The target is a DUF1440 domain-containing protein from Mesorhizobium.

Target sequence: MSGRPFDRALLGILAGVAATMAMTATMRRLHAILPDDERYPLPPRELVDNSVVAADEDGLRSKTLLAHFGFGGFTGALFALLPAIRGDGVVYGLGVWALSYFGWIPAARILAPAHRHAFRRNSLMIAAHIVWGLTLSKSLKEMESAADEAFASSGKRPMRPKEKAERRRG

Starting minibinder sequence: DDDYYFRFEFRRYPGGGVNVIYRPNDNPDPDEDEPEFFVLIVTFHLEDGERVITVTIIFGDLIVVITIIFDGDDVTIDIEFYDNDQ

Modelled complex:
């Protein structure tokens, strides 16, 4: 599964979605412990609120989720396609945070740059992106391992009970 | 920490198939701002020498099943949508 860019990108997208699930769970847990005056919606929802003119609450939540997971999948595919950085999931996650919240988000004038955000909220988002990067790297490795095992080369069949017993003795 | 935020499972089948399952921790959801259950299941297996990846996404009332079949140089992708029961 490791030879073609399409195969790598596919696994990267799936790993990115899984990583985004973990990041979302982290963000929600840390958000609940913020002080009341800092407990307003987190940056992904703030981005949608500031970018979408008219939507009811359900529409804003749906668009936030789609943008959040779509971005996660896209950046996961890039991670899988760029072999020079695949060993550094944490660095990649922090890089994505920095490029987003100091780069394109303020350039599009959707939110202020990150250095103007509350310290606890920045810490929350940094921690969430560390979780994202760790989960991305781990999930990609797990999926690549699973594919290699399931698609094992013609030189090795799935273990039969007899072969399994032999290995236990070895 | 890991037990509170996110859980994933890794299961191997006899005959070489492998499932990788990702789901949020279904512990406390004190606010109703979160979507309902989100589950990602990725299955890798061989079918008569063809490599097959099945992606199942369960999101609230929607189930998406994506089947990707590699037949030599050809790739076939089938996407099906189902209503989640209840």
């Amino acid at each position: 599964m490791s030879g073609r860019p399409f195969d790598r990108a596919l696994l990267g997208i799936l790993a990115g979605v899984a990583a985004t699930m973990a990041m979302t769970a982290t963000m929600r847990r840390l958000h609940a412990i913020l002080p009341d005056d800092e407990r307003y919606p987190l940056p992904p929802r703030e981005l949608v609120d500031n970018s979408v003119v008219a939507a009811d609450e359900d529409g804003l939540r749906s668009k936030t989720l789609l943008a959040h997971f779509g971005f996660g999948g896209f950046t996961g595919a890039l991670f899988a396609l760029l072999p020079a950085i695949r060993g550094d999931g944490v660095v990649y996650g922090l890089g994505v945070w920095a490029l987003s919240y100091f780069g394109w988000i303020p350039a599009a004038r959707i939110l202020a740059p990150a250095h103007r955000h509350a310290f606890r909220r920045n810490s929350l988002m940094i921690a969430a992106h560390i979780v994202w990067g760790l989960t991305l790297s781990k999930s990609l490795k797990e999926m690549e391992s699973a594919a290699d095992e399931a698609f094992a080369s013609s030189g090795k069949r799935p273990m039969r009970p007899k072969e399994k017993a032999e290995r236990r003795r070895g | 920490d890991d037990d509170y935020y996110f859980r994933f499972e890794f299961r191997r089948y006899p005959g070489g198939g492998v499932n990788v399952i990702y789901r949020p921790n279904d512990n406390p959801d004190p606010d109703e701002d979160e979507p309902e259950f989100f589950v990602l299941i990725v299955t890798f297996h061989l079918e008569d020498g063809e490599r097959v990846i099945t992606v199942t996404i369960i999101f609230g009332d929607l189930i998406v099943v994506i089947t990707i079949i590699f037949d030599g140089d050809d790739v076939t992708i089938d996407i099906e949508f189902y209503d989640n029961d209840q």

All structures and binding effects described here are inferred by computation, not observed in experiments.

## Variant 1: V18E and D33E

The binder's Val18 rests against target Ala146, while its loop residue Asp33 grazes target Arg61. All told, this variant is predicted to bind about as well as the starting design, which remains the baseline. The binder shifts, Glu18 finds no steady partner, and Glu33 still only grazes Arg61. Neither new carboxylate forms a salt bridge, which may explain the lack of gain.

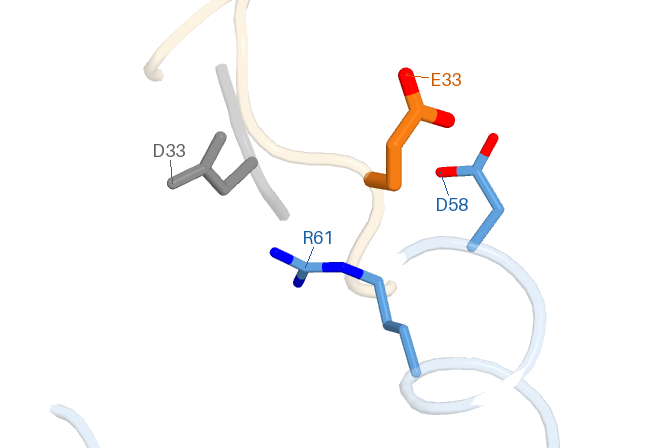
D33E near target Asp58 and Arg61, with the old binder overlaid on the new pose; the old side chain is gray, the new one orange and target residues blue. The close-ups each come from a single predicted structure, whose polar contacts are dashed; the text counts only contacts that most of the models share.

## Variant 2: H45I

Binder His45, on the third strand, lightly touches target Ala150 and Phe151. For H45I, we'd expect binding on par with the baseline's, which stays in place. The pose moves, and isoleucine only brushes Phe151, probably too peripheral a contact for added hydrophobicity to matter.

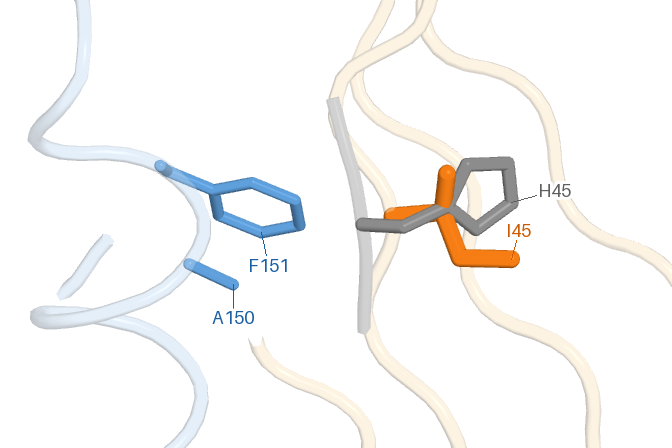
H45I beside target Ala150 and Phe151.

## Variant 3: V18F

An aromatic ring replaces binder Val18, the second-strand residue against target Ala146. With V18F, the modelled complex seems just as tightly bound, and the edit is set aside. Phe18 reaches target Met143 in a shifted pose, but binder Tyr5 leaves target Ala25 and other contacts rearrange. The gains and losses plausibly cancel.

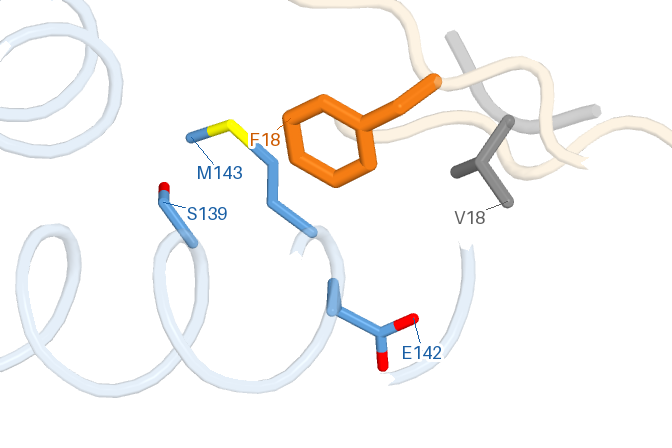
V18F with target Ser139, Glu142 and Met143, the old binder overlaid on the new pose.

## Variant 4: V52F and F70M

Binder Val52 skims target Phe151, and binder Phe70 lies against target Met1 and Phe6. This variant's affinity is estimated to be close to that of the baseline, which is retained. Phe52 adds no real packing, while Met70 keeps the old partners. A flexible nonpolar chain can apparently stand in for the ring at 70, though neither edit is tested alone.

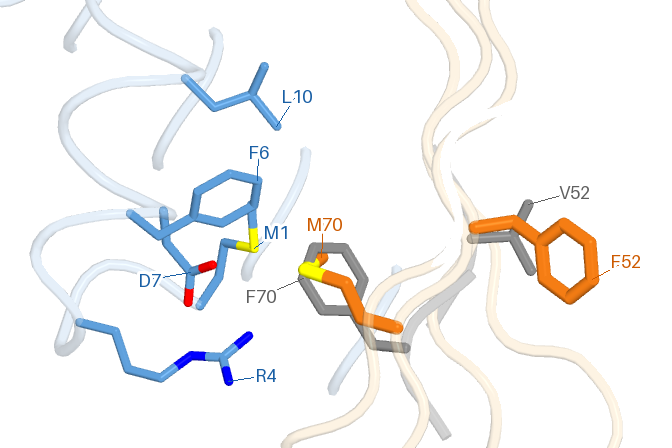
F70M and V52F, with target Met1, Arg4, Phe6, Asp7 and Leu10.

## Variant 5: V18I

This edit adds one carbon to binder Val18, the neighbor of target Ala146. It is predicted to help binding greatly, and V18I becomes the baseline. Ile18 packs against target Met143 as the binder repositions. Binder Tyr5 releases target Ala25 and Arg29, while binder Tyr4 settles against Ala25 and Arg28 and hydrogen-bonds to the Ala25 backbone.

Phenylalanine also reaches Met143, without benefit, so that contact alone is not the explanation. Isoleucine's compact, branched shape may permit a better seating of the whole sheet.

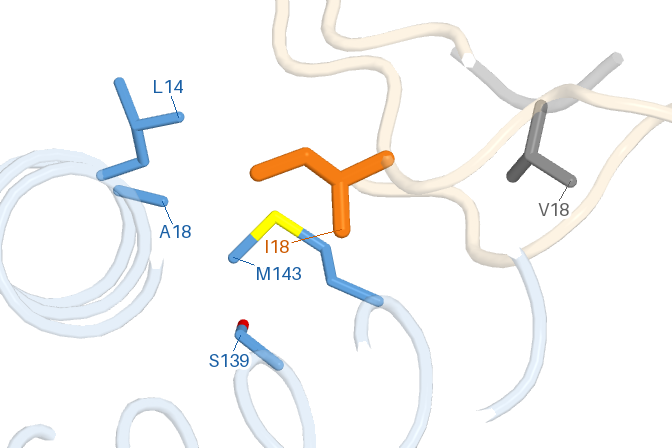
V18I among target Leu14, Ala18, Ser139 and Met143, the old binder overlaid on the new pose.

## Variant 6: R11M

Binder Arg11 sits in a loop and has no steady target contact in this baseline. The takeaway for R11M is that predicted binding deteriorates sharply, so arginine stays. Met11 has no lasting partner either, and binder Tyr4 loses its hydrogen bond to target Ala25. Direct contacts do not explain the drop, though the positive charge may complement nearby target Glu142 and Glu149 from a distance.

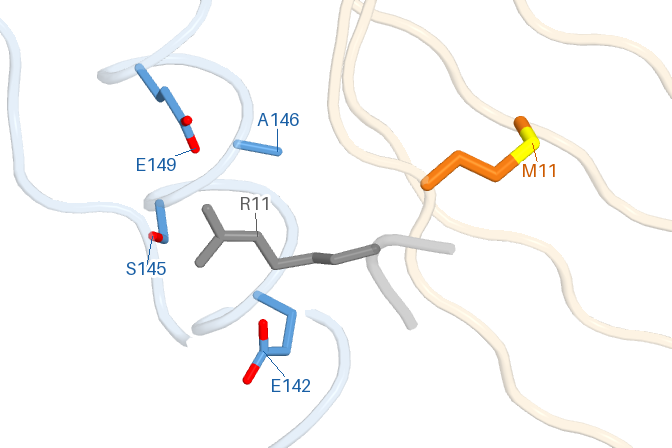
R11M with target Glu142, Ser145, Ala146 and Glu149.

## Variant 7: L46P

Binder Leu46, on the third strand, packs against target Phe151, Ser153 and Ser154. All told, L46P is predicted to bind far more weakly and is dropped. Proline only grazes target Ala150 and Phe151, the pose shifts, and binder Tyr4 loses its hold. Lacking leucine's reach and a backbone NH, proline probably both weakens the packing and distorts the strand.

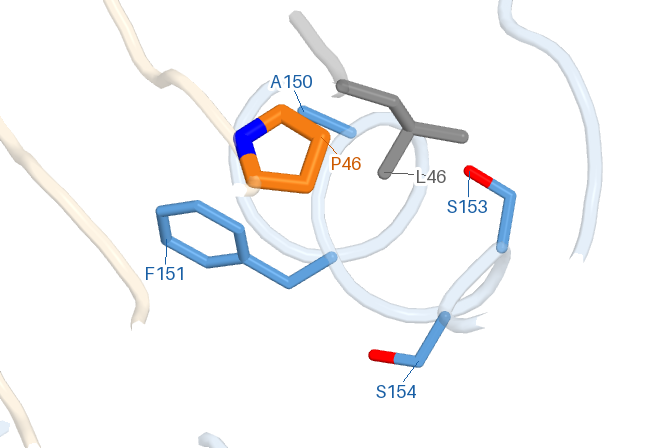
L46P beside target Ala150, Phe151, Ser153 and Ser154.

## Variant 8: G16S

Gly16, in a binder loop, makes glancing contact with target Ala146. For G16S, we'd expect stronger binding than the baseline's, and the edit is carried forward. Serine touches Ala146 just as lightly, but binder Arg11 gains a salt bridge to target Glu142, and binder Ile18 now meets target Ser139. Replacing a flexible glycine may steady the loop and so position its neighbors.

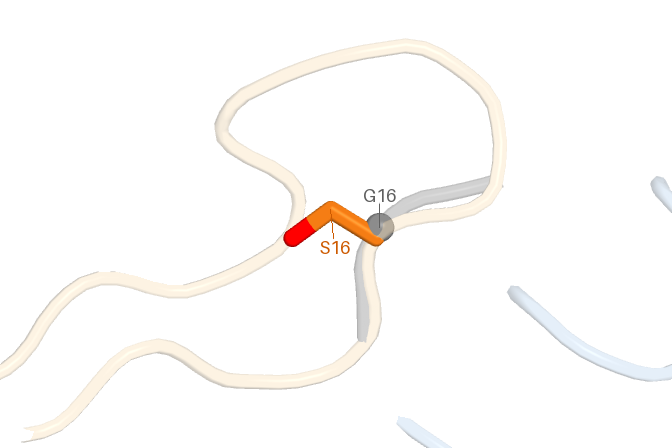
G16S, with no target residue close enough to be drawn.

## Variant 9: P24G

Binder Pro24, on the second strand, makes no lasting contact with the target. With P24G, the modelled complex seems much more loosely bound, so proline is kept. Gly24 brushes target Met21, the binder moves, and both the binder's Tyr4 hydrogen bond to target Ala25 and its Arg11 salt bridge to target Glu142 disappear. Proline likely contributes by restraining the backbone.

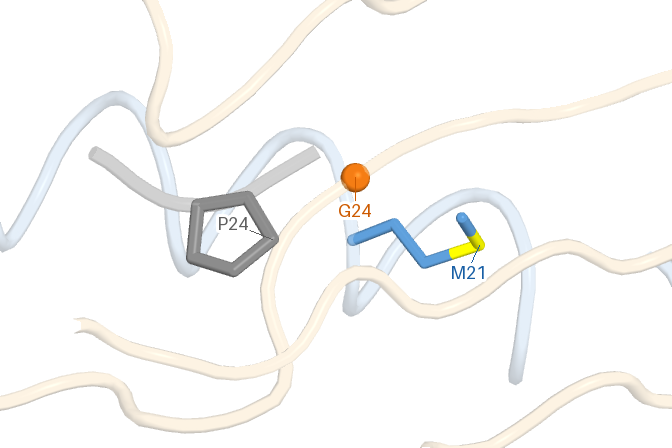
P24G near target Met21, the old binder overlaid on the new pose.

## Variant 10: F38L

On the binder's third strand, Phe38 lies against target Met21 and Phe69. The F38L variant's affinity is estimated to be far below that of the baseline, which stands. Leucine keeps both partners, but binder Phe8 loses target Ala22 and binder Tyr22 loses Met21. A broad ring probably fits between the methionine and phenylalanine better than a smaller aliphatic group, supporting the packing around it.

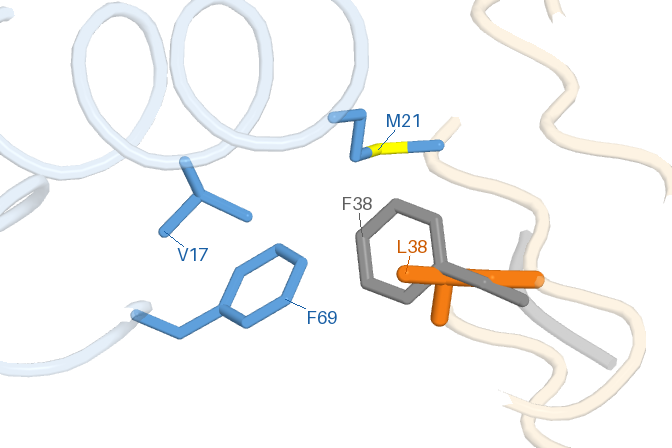
F38L with target Val17, Met21 and Phe69.

## Variant 11: E34D and F59Y

Binder Glu34 forms a salt bridge with target Arg28, and binder Phe59 rests on target Leu65. Together, these edits are predicted to hurt binding, and neither is kept. Asp34 preserves the bridge and adds a backbone hydrogen bond to target Arg61, but Tyr59 scarcely reaches Leu65, and binder Phe38 loses target Phe69. A hydroxyl may suit this nonpolar patch poorly, although the shorter acid could also be responsible.

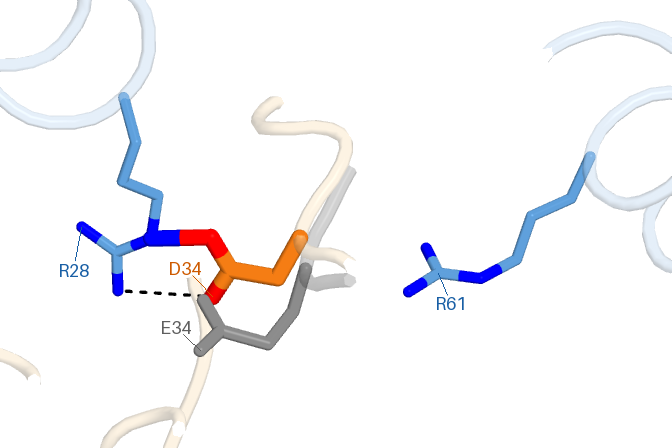
E34D with target Arg28 and Arg61.

## Variant 12: P28E

The binder's loop residue Pro28 has no steady target partner. For P28E, the upshot is that predicted binding holds steady, and the baseline is unchanged. Glu28 forms a salt bridge with target Arg28, but binder Glu32 loses its own bridge to that arginine. One acid seems simply to substitute for another.

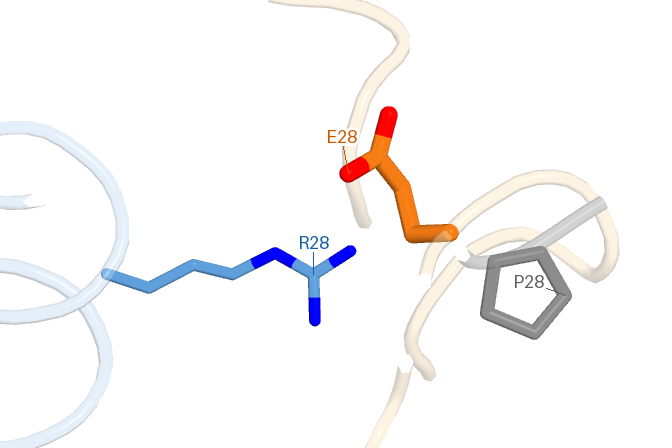
Binder edit P28E beside target Arg28.

## Variant 13: R11Y and F59A

Binder Arg11 now pairs with target Glu142 and Glu149 and lies along Ser145 and Ala146, while binder Phe59 contacts target Leu65. All told, this variant is predicted to bind much more weakly and is discarded. Neither new residue holds a steady contact. Binder Arg12 takes over both glutamates, yet this does not rescue the design. Lost charge and lost nonpolar bulk are both plausible causes.

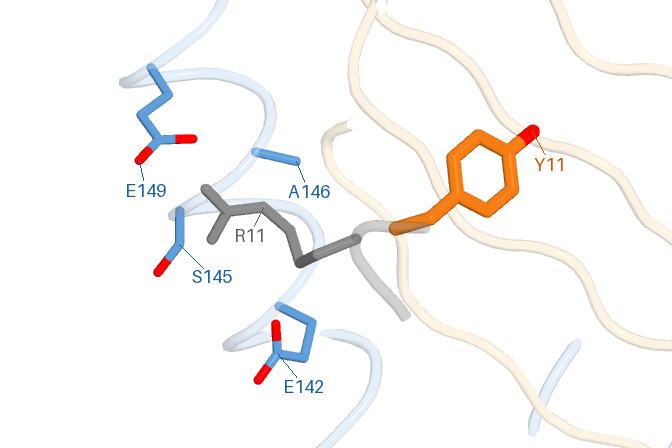
R11Y with target Glu142, Ser145, Ala146 and Glu149.

## Variant 14: D26G and H45Y

The binder's loop residue Asp26 has no stable target contact, and its His45 skims target Ala150 and Phe151. We'd expect this variant to bind more strongly than the baseline, which it replaces. Gly26 and Tyr45 engage the target no more than their predecessors. Elsewhere, binder Asp3 gains a backbone hydrogen bond to target Arg28, and binder Phe59 gains target Phe69. The benefit appears indirect and cannot be assigned to either edit.

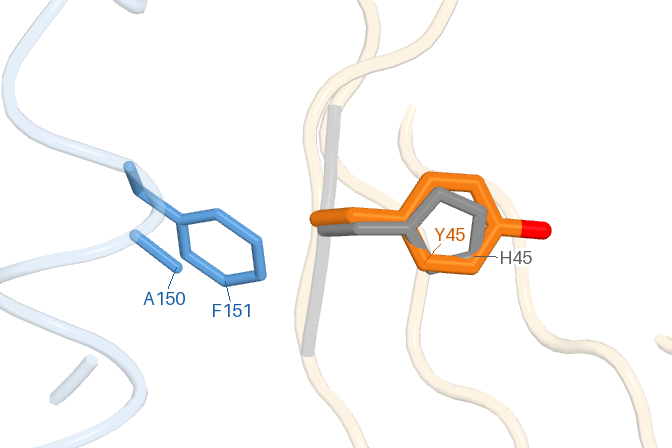
H45Y beside target Ala150 and Phe151.

## Variant 15: D31Q and F59I

Binder Asp31 grazes target His31, while binder Phe59 packs against target Leu65 and Phe69. With these edits, the modelled complex seems far more loosely bound, and both are rejected. Gln31 brushes target Leu42 and Arg45, and Ile59 has no steady contact. Isoleucine may lack the ring's reach, though removing a negative charge near target arginines could also contribute.

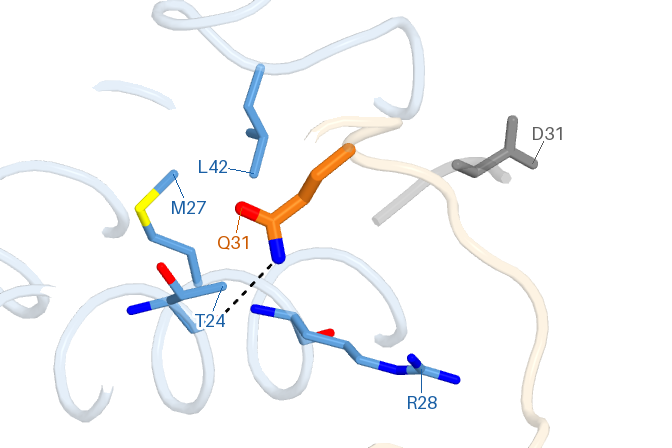
D31Q with target Thr24, Met27, Arg28 and Leu42.

## Variant 16: P24E

In this baseline, binder Pro24 lightly touches target Arg28. The P24E variant's affinity is estimated to be much lower, so proline again stays. Glu24 forms a salt bridge with Arg28, but binder Asp3 loses its hydrogen bond to that residue and binder Tyr4 leaves target Ala25. As with glycine, losing proline's backbone constraint is a likely cause, and a new ion pair does not compensate.

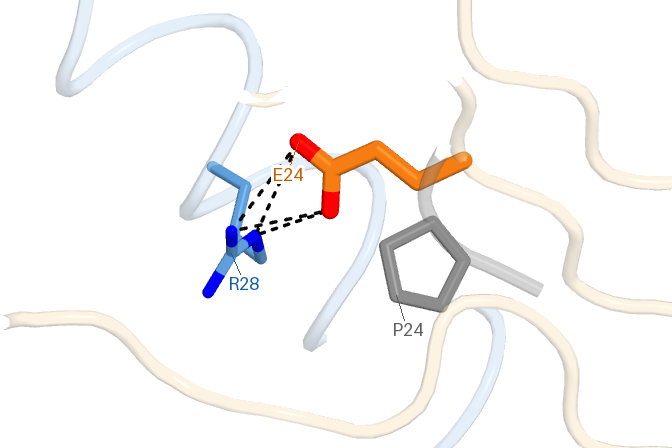
P24E beside target Arg28.

## Variant 17: Y4F and F70R

Binder Tyr4 packs against target Ala25 and Arg28 and hydrogen-bonds to the Ala25 backbone, while binder Phe70 covers target Met1, Arg4 and Phe6. This pair is predicted to hurt binding badly and is not adopted. In a shifted pose, Phe4 keeps only its packing on Ala25. Arg70 forms a salt bridge with target Asp7, but gives up Met1 and Phe6 and puts positive charge beside Arg4. Either the missing hydroxyl or the charge in a largely nonpolar site could explain the loss.

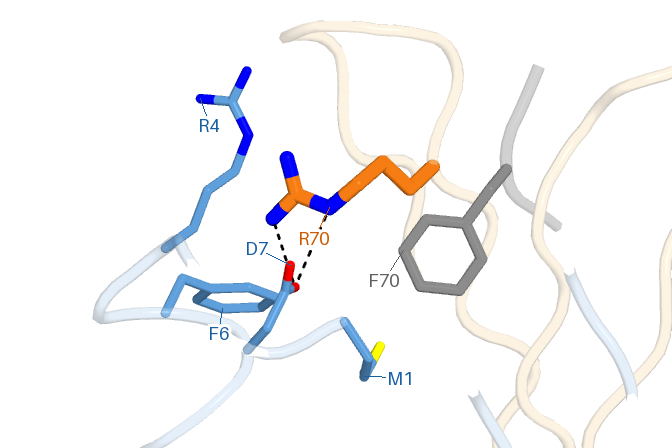
F70R with target Met1, Arg4, Phe6 and Asp7.

## The resulting design

The best design is variant 14, which carries G16S, V18I, D26G and H45Y. It is predicted to bind far more strongly than the start, with a confidently modelled interface.

Final sequence: DDDYYFRFEFRRYPGSGINVIYRPNGNPDPDEDEPEFFVLIVTFYLEDGERVITVTIIFGDLIVVITIIFDGDDVTIDIEFYDNDQ

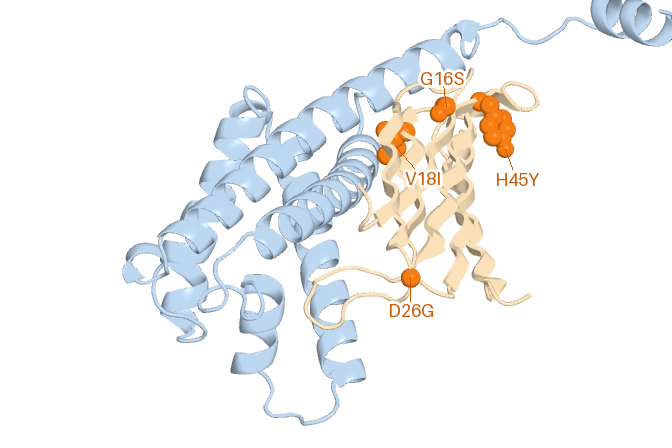
The whole final complex, with the target pale blue, the binder pale orange and side chains that differ from the start as orange spheres.

## What the target wants

The predictions favor a nonpolar sheet laid across the target's helices. On the binder, this means isoleucine at 18 against target Met143, an aromatic ring at 38 against target Met21 and Phe69, and leucine at 46 against target Phe151. Nonpolar bulk at 59 and 70 also appears useful, although the evidence comes from paired edits. Binder Phe6, Phe8, Phe10, Leu40, Val42 and Phe44 fill out this surface but are untested.

Around it, the models favor binder Arg11 near target Glu142 and Glu149, and binder Tyr4 at the target's Ala25 backbone, a hydrogen bond that vanishes in most of the large predicted losses. Proline at 24 and serine at 16 seem to help by shaping the binder, and Gly26 and Tyr45 are supported only as a pair.

The predictions argue against shrinking the ring at 38, putting proline at 46, replacing Pro24 or removing the charge at 11. They also give no reason to add acids around target Arg28, where new salt bridges come at the expense of existing contacts.